Mutational analysis of a nanobody designed against a LysR substrate-binding domain

The target was a LysR substrate-binding domain-containing protein, modelled with this sequence: MVAERFDAGVRLGGIVAKDMVAVPIGPTMRMAVVGSPSYFEARTKPRTPQDLVSHICINHRLPTLGGLYVWEFDEGGRETRVRVEGQLTFNDAAMLLRAALDGFGLAYLPEDMVRAHIDEGRLIRVLERWCDRFPGYHLYYPSRRQHSPAFALLVEALPYRPSVGERPRAVSD

The starting nanobody, numbered sequentially along its chain, was: QLQLVESGGGLVQAGGSMRLSCAASRNIAGLLTGWHRQAPGKQRELVAKISFLGGRYADSVKGRFTISRDNTKNTVYLQMNSLKVEDTAVYYCAAATHSDPDYYWGQGTQVTVSS

Predicted complex (target, then binder):
């Protein structure tokens, strides 16, 4: 893996590799389900995740791993999963956002990515009470010592590492 | 069709450690995968799950258990440290796809923690 050339990096939550340590450097985050006012002109807003079966859901294809993004919901501590269907699939979160703004369907995106659009009325948030929190941005570094305090002292000083498919770094910036 | 096979369970003394593995029959990279457990006379409960959003844990295991996966081996792991008698249960591997809201389940592996 080319990653052996990296001493440390910052990523929005994620998969913990066997030989890496992940230290949270930002708050926990939520996903948001959003659609434009124009999308909802002729459609009833979903009140529960199960209502999504009657909506157009814009799919997000994971850029490096393949597969489609699973929409995760939590109702009072219990997981709820729903089949989401739609004709549109993008591997770029900015394209997902644009499609949702243009009224093509519902998108499932980090809350911070869509906050300004919600505040200014360009997107309507639905199903907020079911969107589970997940780990926010983390510092990843190689270490066999999971209890080493040395990298805890460096958390504040380390710069963000730019990524090839630049992902939003909203909250921790 | 997705098949899940757990391994690594057994008997362990309280305070000990154990690692569970779940081998999947196909690529799991985009899936929500996880571990649930069912103690005798109890309902099955979430222990840990991992997806693009990272790992999430039940409160009862935070700080003691770590979920991970190796996408090149299509395998999900649960590292269990500082085991307690109340961790005794059958542990089930689970996976969900974008298009199927029901979990695919493994057959389960017994973990018994003795005092």
């Amino acid at each position: 893996m080319v990653a052996e050339r990296f001493d440390a990096g910052v990523r929005l939550g994620g998969i913990v590799a066997k030989d890496m340590v992940a230290v949270p450097i930002g708050p926990t985050m939520r996903m948001a389900v959003v659609g434009s006012p124009s999308y909802f002109e002729a459609r009833t807003k979903p009140r529960t995740p199960q209502d999504l079966v009657s909506h157009i859901c814009i799919n997000h294809r994971l850029p490096t791993l393949g597969g489609l993004y699973v929409w995760e919901f939590d109702e009072g501590g219990r997981e709820t999963r729903v089949r989401v269907e739609g004709q549109l699939t993008f591997n770029d979160a900015a394209m997902l956002l644009r499609a949702a703004l243009d009224g093509f369907g519902l998108a499932y995106l980090p809350e911070d990515m869509v906050r300004a659009h919600i505040d200014e009325g360009r997107l309507i948030r639905v199903l907020e009470r079911w969107c589970d929190r997940f780990p926010g941005y983390h510092l990843y570094y190689p270490s066999r010592r999971q209890h080493s305090p040395a990298f805890a002292l460096l958390v504040e000083a380390l710069p963000y590492r730019p990524s090839v498919g630049e992902r939003p770094r909203a909250v921790s910036d | 069709q997705l098949q899940l096979v757990e391994s690594g369970g057994g008997l362990v003394q309280a305070g000990g450690s154990m690692r569970l593995s779940c081998a999947a029959s196909r690529n799991i990279a985009g899936l929500l995968t996880g571990w649930h457990r069912q103690a005798p006379g109890k309902q099955r409960e979430l222990v840990a799950k991992i997806s693009f959003l990272g790992g999430r844990y039940a409160d009862s295991v935070k700080g003691r258990f770590t979920i991970s996966r190796d996408n090149t081996k299509n395998t999900v792991y649960l590292q269990m440290n500082s085991l307690k008698v109340e961790d005794t249960a059958v542990y089930y591997c689970a996976a969900a796809t974008h298009s199927d809201p029901d979990y695919y389940w493994g057959q389960g592996t017994q973990v018994t923690v003795s005092s």

All structures and outcomes described here were computational predictions, and none was measured in the laboratory.

The first trial introduced G30D in CDR1 of the binder, where the glycine had only grazed target residues L62, L68 and V70. The mutation was predicted to improve binding, and the variant became the working design. D30 made only slight contact with target L65, but the pose shifted. Binder K49 gained a salt bridge with target D74, binder L53 packed against target E72, and binder G55 formed a backbone hydrogen bond with target G13. Meanwhile, binder L32 and R56 lost their contacts with target E72, as did binder H98 with target L68. The benefit probably came from this resettling more than from any contact of the aspartate itself.

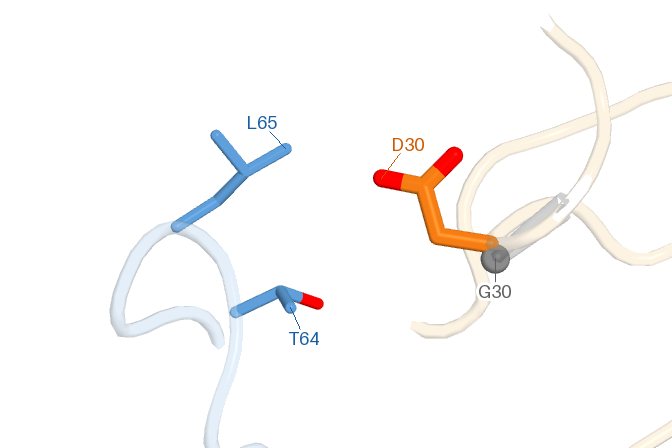
G30D near target T64 and L65, with the old binder laid onto the new pose, the old side chain gray, the new one orange and target residues blue. Each close-up shows one of several predicted models, with close polar atoms joined by dashes; the text goes by what most predictions agree on, which may be fewer bonds.

The second trial tested L53S in CDR2, replacing a leucine that rested against target M31, E72 and F134. By the model, this variant was far less likely to bind. It could not be placed reliably on the target, plausibly because a small, polar serine could not replace the leucine's hydrophobic contact with the methionine and phenylalanine.

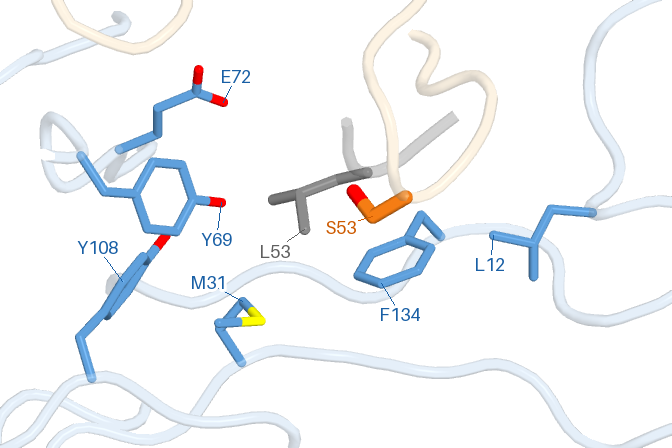
L53S among target L12, M31, Y69, E72, Y108 and F134.

In the third trial, L53I exchanged the same leucine, with its contacts to target M31, E72 and F134, for its isomer. Binding was predicted to be greatly impaired, and no dependable pose emerged. Isoleucine matches leucine in size and hydrophobicity but branches closer to the backbone, so the site appeared to select for shape as well as nonpolar character.

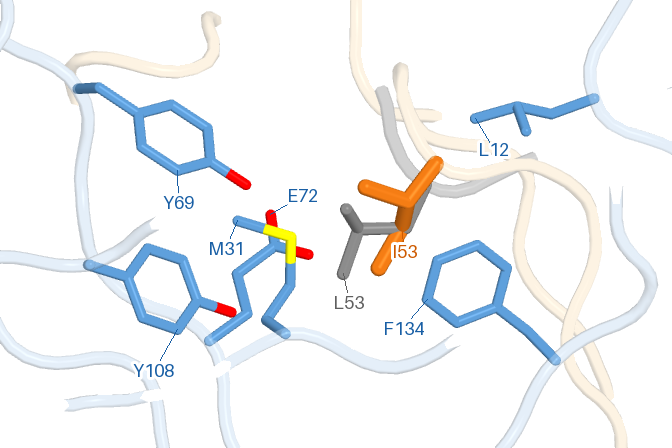
L53I with target M31, E72, F134 and their neighbours.

The fourth trial made F52L in CDR2, where the phenylalanine lay against target L62 and Y69. This mutation was predicted to boost binding and was carried forward. L52 kept both partners, and binder H98 gained packing against target L65. An aromatic ring thus seemed unnecessary here, and the smaller leucine may have let the neighbouring loops settle more closely while still covering the hydrophobic patch.

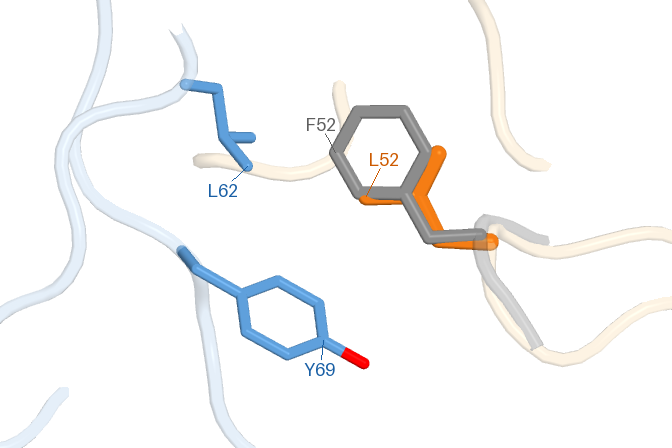
F52L beside target L62 and Y69.

The fifth trial applied L53I to the working design that now carried G30D + F52L, in which binder L53 still met target M31, E72 and F134. The variant was far inferior by the score. Again the model found no convincing placement, which suggested that a smaller neighbour at position 52 had not relaxed the preference for leucine's shape.

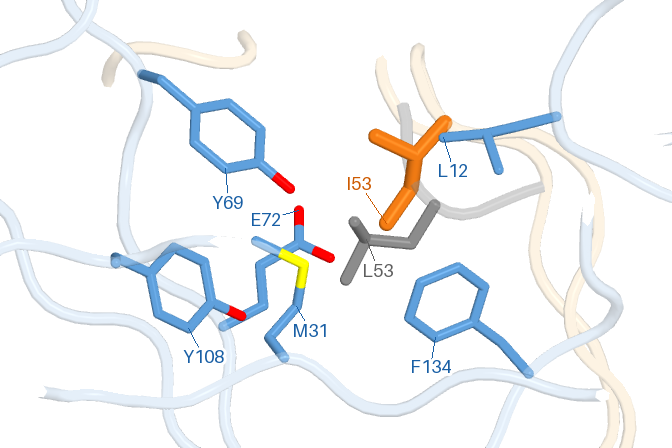
L53I in the F52L background, with target L12, M31, Y69, E72, Y108 and F134.

The sixth trial moved to CDR3 with H98N. The histidine had packed against target L65 and shared a backbone hydrogen bond with target V70. The mutation was predicted to diminish binding sharply. N98 nevertheless retained both interactions, while binder L52 gained contact with target L65 and binder R56 lost a salt bridge with target D74. These changes did not clearly explain so large an effect, although a small amide may have covered L65 less well than a ring.

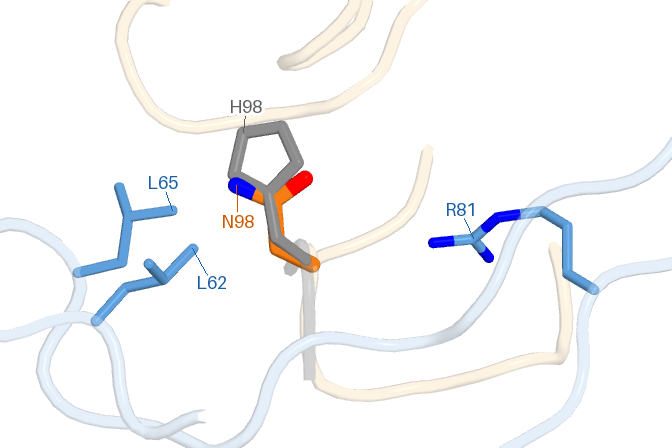
H98N with target L62, L65 and R81.

In the seventh trial, G55I altered the CDR2 glycine whose backbone was hydrogen bonded to that of target G13. The model judged the variant less likely to bind. I55 only brushed target L12, G13, G14, F134 and P135. Binder Y57 also lost its hydrogen bond and packing with target G14, and binder I67 lost its backbone hydrogen bond with target V16. A bulky, branched residue probably kept the binder from lying close along this stretch of target backbone.

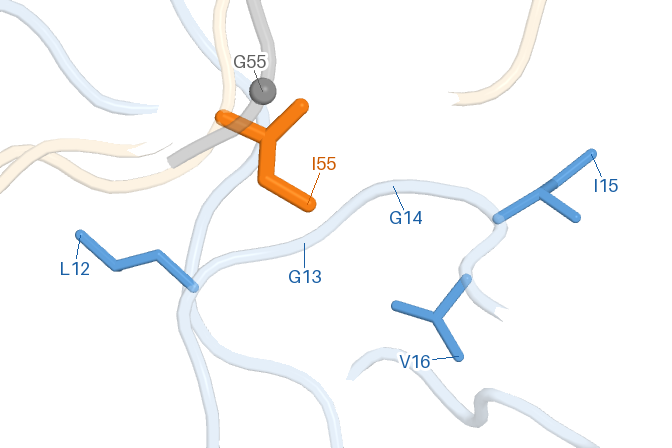
G55I alongside target residues L12 to V16.

The eighth trial, L52N, changed the binder leucine that contacted target L62 and Y69. A severe impairment of binding was predicted, and the complex had no reliable pose. Asparagine is close to leucine in size, so the likely cause was the polarity of its amide, which was poorly matched to a hydrophobic surface.

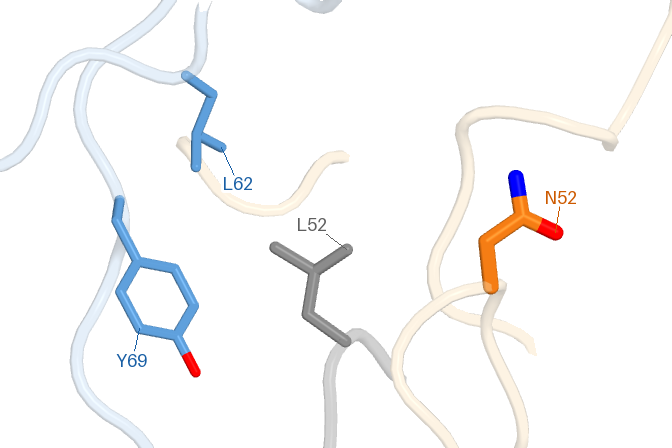
L52N laid onto the earlier design's pose, with target L62 and Y69.

The ninth trial examined L32N in CDR1, where the leucine leaned on target R81. Predicted binding was essentially unchanged, and the working design kept its leucine. N32 instead formed a hydrogen bond with target E72, and binder L46 gained a backbone hydrogen bond with target G77. In these charged surroundings, the new polar contacts may have roughly offset the lost packing.

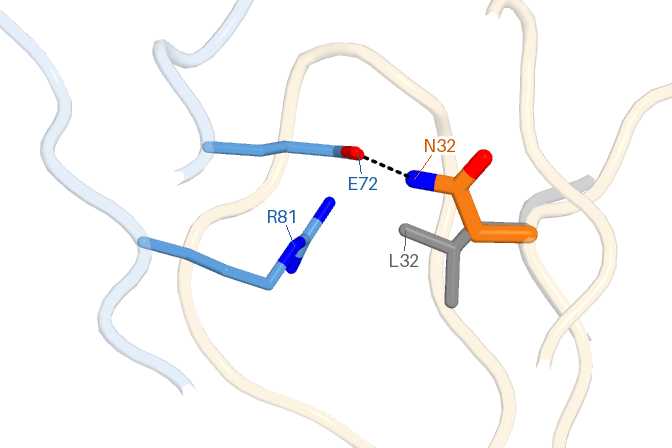
L32N with target E72 and R81.

The tenth trial placed T97P in CDR3, at a threonine whose backbone was hydrogen bonded to target R81. The variant was superior by the score and became the working design. P97 preserved that bond, and framework residue L46 of the binder gained a backbone hydrogen bond with target G77. Since the latter had also appeared with L32N, to no net benefit, it might not have been the whole explanation. Proline restricts backbone rotation and may have held CDR3 in a conformation suited to the target.

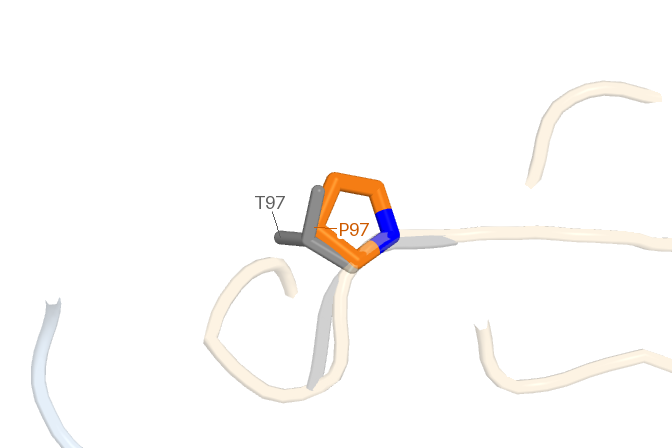
T97P, with no target residue close enough to be drawn.

The eleventh trial introduced L52N into this new working design, where binder L52 remained against target L62 and Y69. By the model, the variant was much less likely to bind. N52 left both partners and made only glancing contact with target R11. Binder K49 lost its packing with target E79, binder S51 its hydrogen bond with target E72, and binder L53 its contact with target M31. Hydrophobic contact at position 52 therefore seemed to help seat much of CDR2.

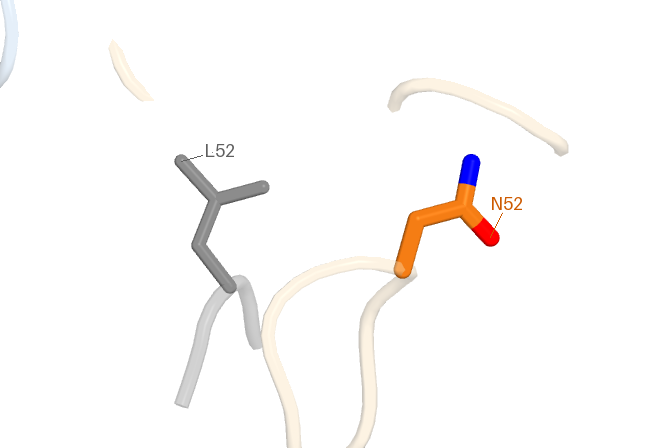
L52N with the old binder laid onto the new pose and no target residue near enough to be drawn.

In the twelfth trial, D100Y replaced a CDR3 aspartate that engaged target R81 through a backbone hydrogen bond. The mutation was predicted to impair binding. Y100 kept the same bond, so the contacts offered no explanation. One possibility was that the negative charge had been useful near target R81 and R83, even without a direct salt bridge.

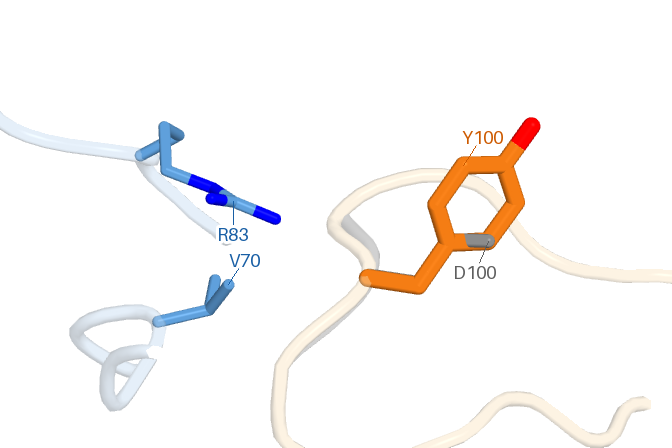
D100Y with target V70 and R83.

The thirteenth trial tested G54H in CDR2, where the glycine lightly touched target L12, G13 and I15. The score placed this variant far below the working design. H54 packed against target L12 and F134, and the backbone of binder H98 gained a hydrogen bond with target R81. However, binder L52 lost target Y69, and binder L53 lost target M31 and E72. The added ring apparently made its contacts at the cost of displacing two more important side chains.

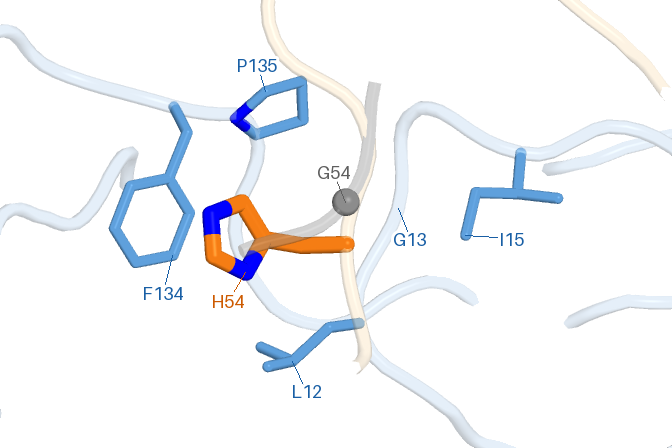
G54H among target L12, G13, I15, F134 and P135.

The fourteenth trial made H98Y, at the binder histidine that contacted target L65 and bonded to the backbone of target V70. The variant was about as likely to bind, by the model, and was not adopted. Y98 kept both interactions and also reached target Y69, while binder R56 and D59 gained packing with target D74 and G76, respectively. Taken with H98N, this suggested that a ring mattered at position 98, whereas the extra contacts added little.

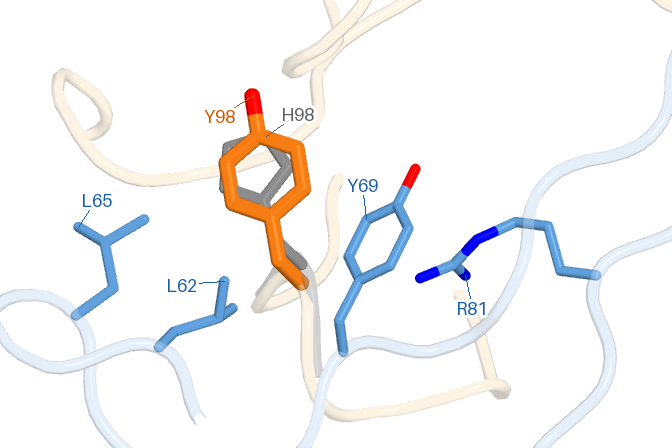
H98Y with target L62, L65, Y69 and R81.

The fifteenth trial, P101A, removed a CDR3 proline that sat against target V70 and R83 and accepted a backbone hydrogen bond from target R81. Binding was predicted to be greatly diminished. No trustworthy pose was obtained, probably because alanine supplied neither the packing surface of the proline ring nor its restraint on the loop.

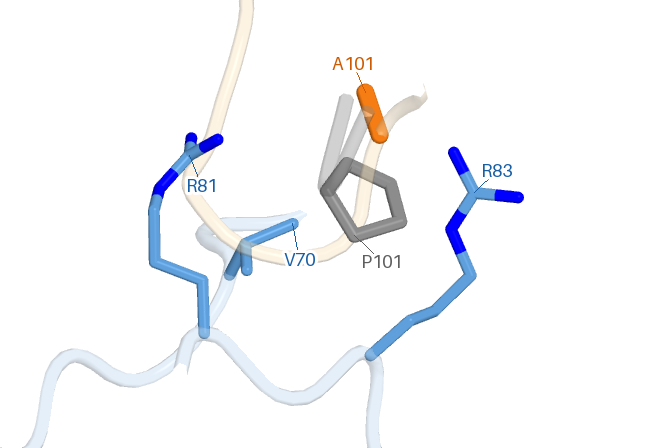
P101A laid onto the earlier design's pose, with target V70, R81 and R83.

In the sixteenth trial, L52V shortened the binder side chain lying against target L62 and Y69. The two designs were comparable by the score, and leucine was retained. V52 kept contact with target Y69 but no longer packed against L62. With the phenylalanine and asparagine results, this implied that the position needed hydrophobicity but allowed some latitude in size.

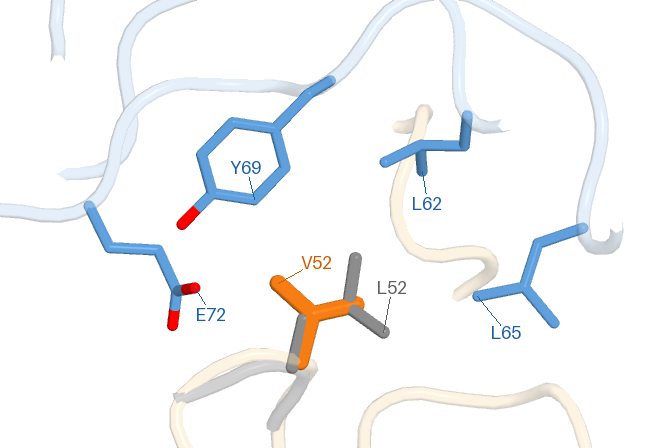
L52V with target L62, L65, Y69 and E72.

The best design overall carried G30D + F52L + T97P. It was predicted to be far more likely to bind than the starting nanobody, and its interface was modelled with confidence. Its sequence was: QLQLVESGGGLVQAGGSMRLSCAASRNIADLLTGWHRQAPGKQRELVAKISLLGGRYADSVKGRFTISRDNTKNTVYLQMNSLKVEDTAVYYCAAAPHSDPDYYWGQGTQVTVSS

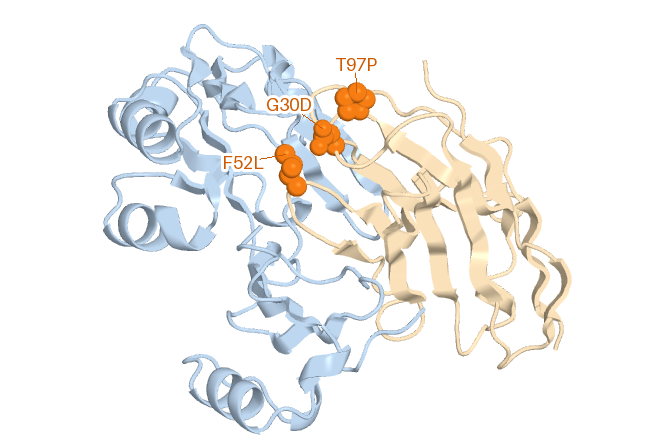
The whole final complex, with the target pale blue, the binder pale orange and the side chains that differ from the start as orange spheres.

Taken together, the predictions favored a binder that gripped this target mainly through CDR2 and CDR3. In CDR2, they called for an aliphatic residue, leucine or valine, at position 52 against target Y69, and for leucine in particular at position 53 against target M31 and F134. Glycine was preferred at binder positions 54 and 55, apparently to allow a close approach to target G13 through V16. Binder K49, S51 and Y103 supplied charged and polar partners for the acidic patch of target E72 and E79, although no trial tested them directly.

In CDR3, the predictions favored prolines at positions 97 and 101, histidine or tyrosine at 98 against target L65, and aspartate over tyrosine at 100, with the loop's backbone bonded to target V70, R81 and R83. In CDR1, aspartate was preferred to glycine at position 30, while position 32 accepted leucine or asparagine. The binder changes to avoid, by the model, were small polar residues at 52, 53 or 98, isoleucine at 53, bulk at 54 or 55, and loss of the proline at 101.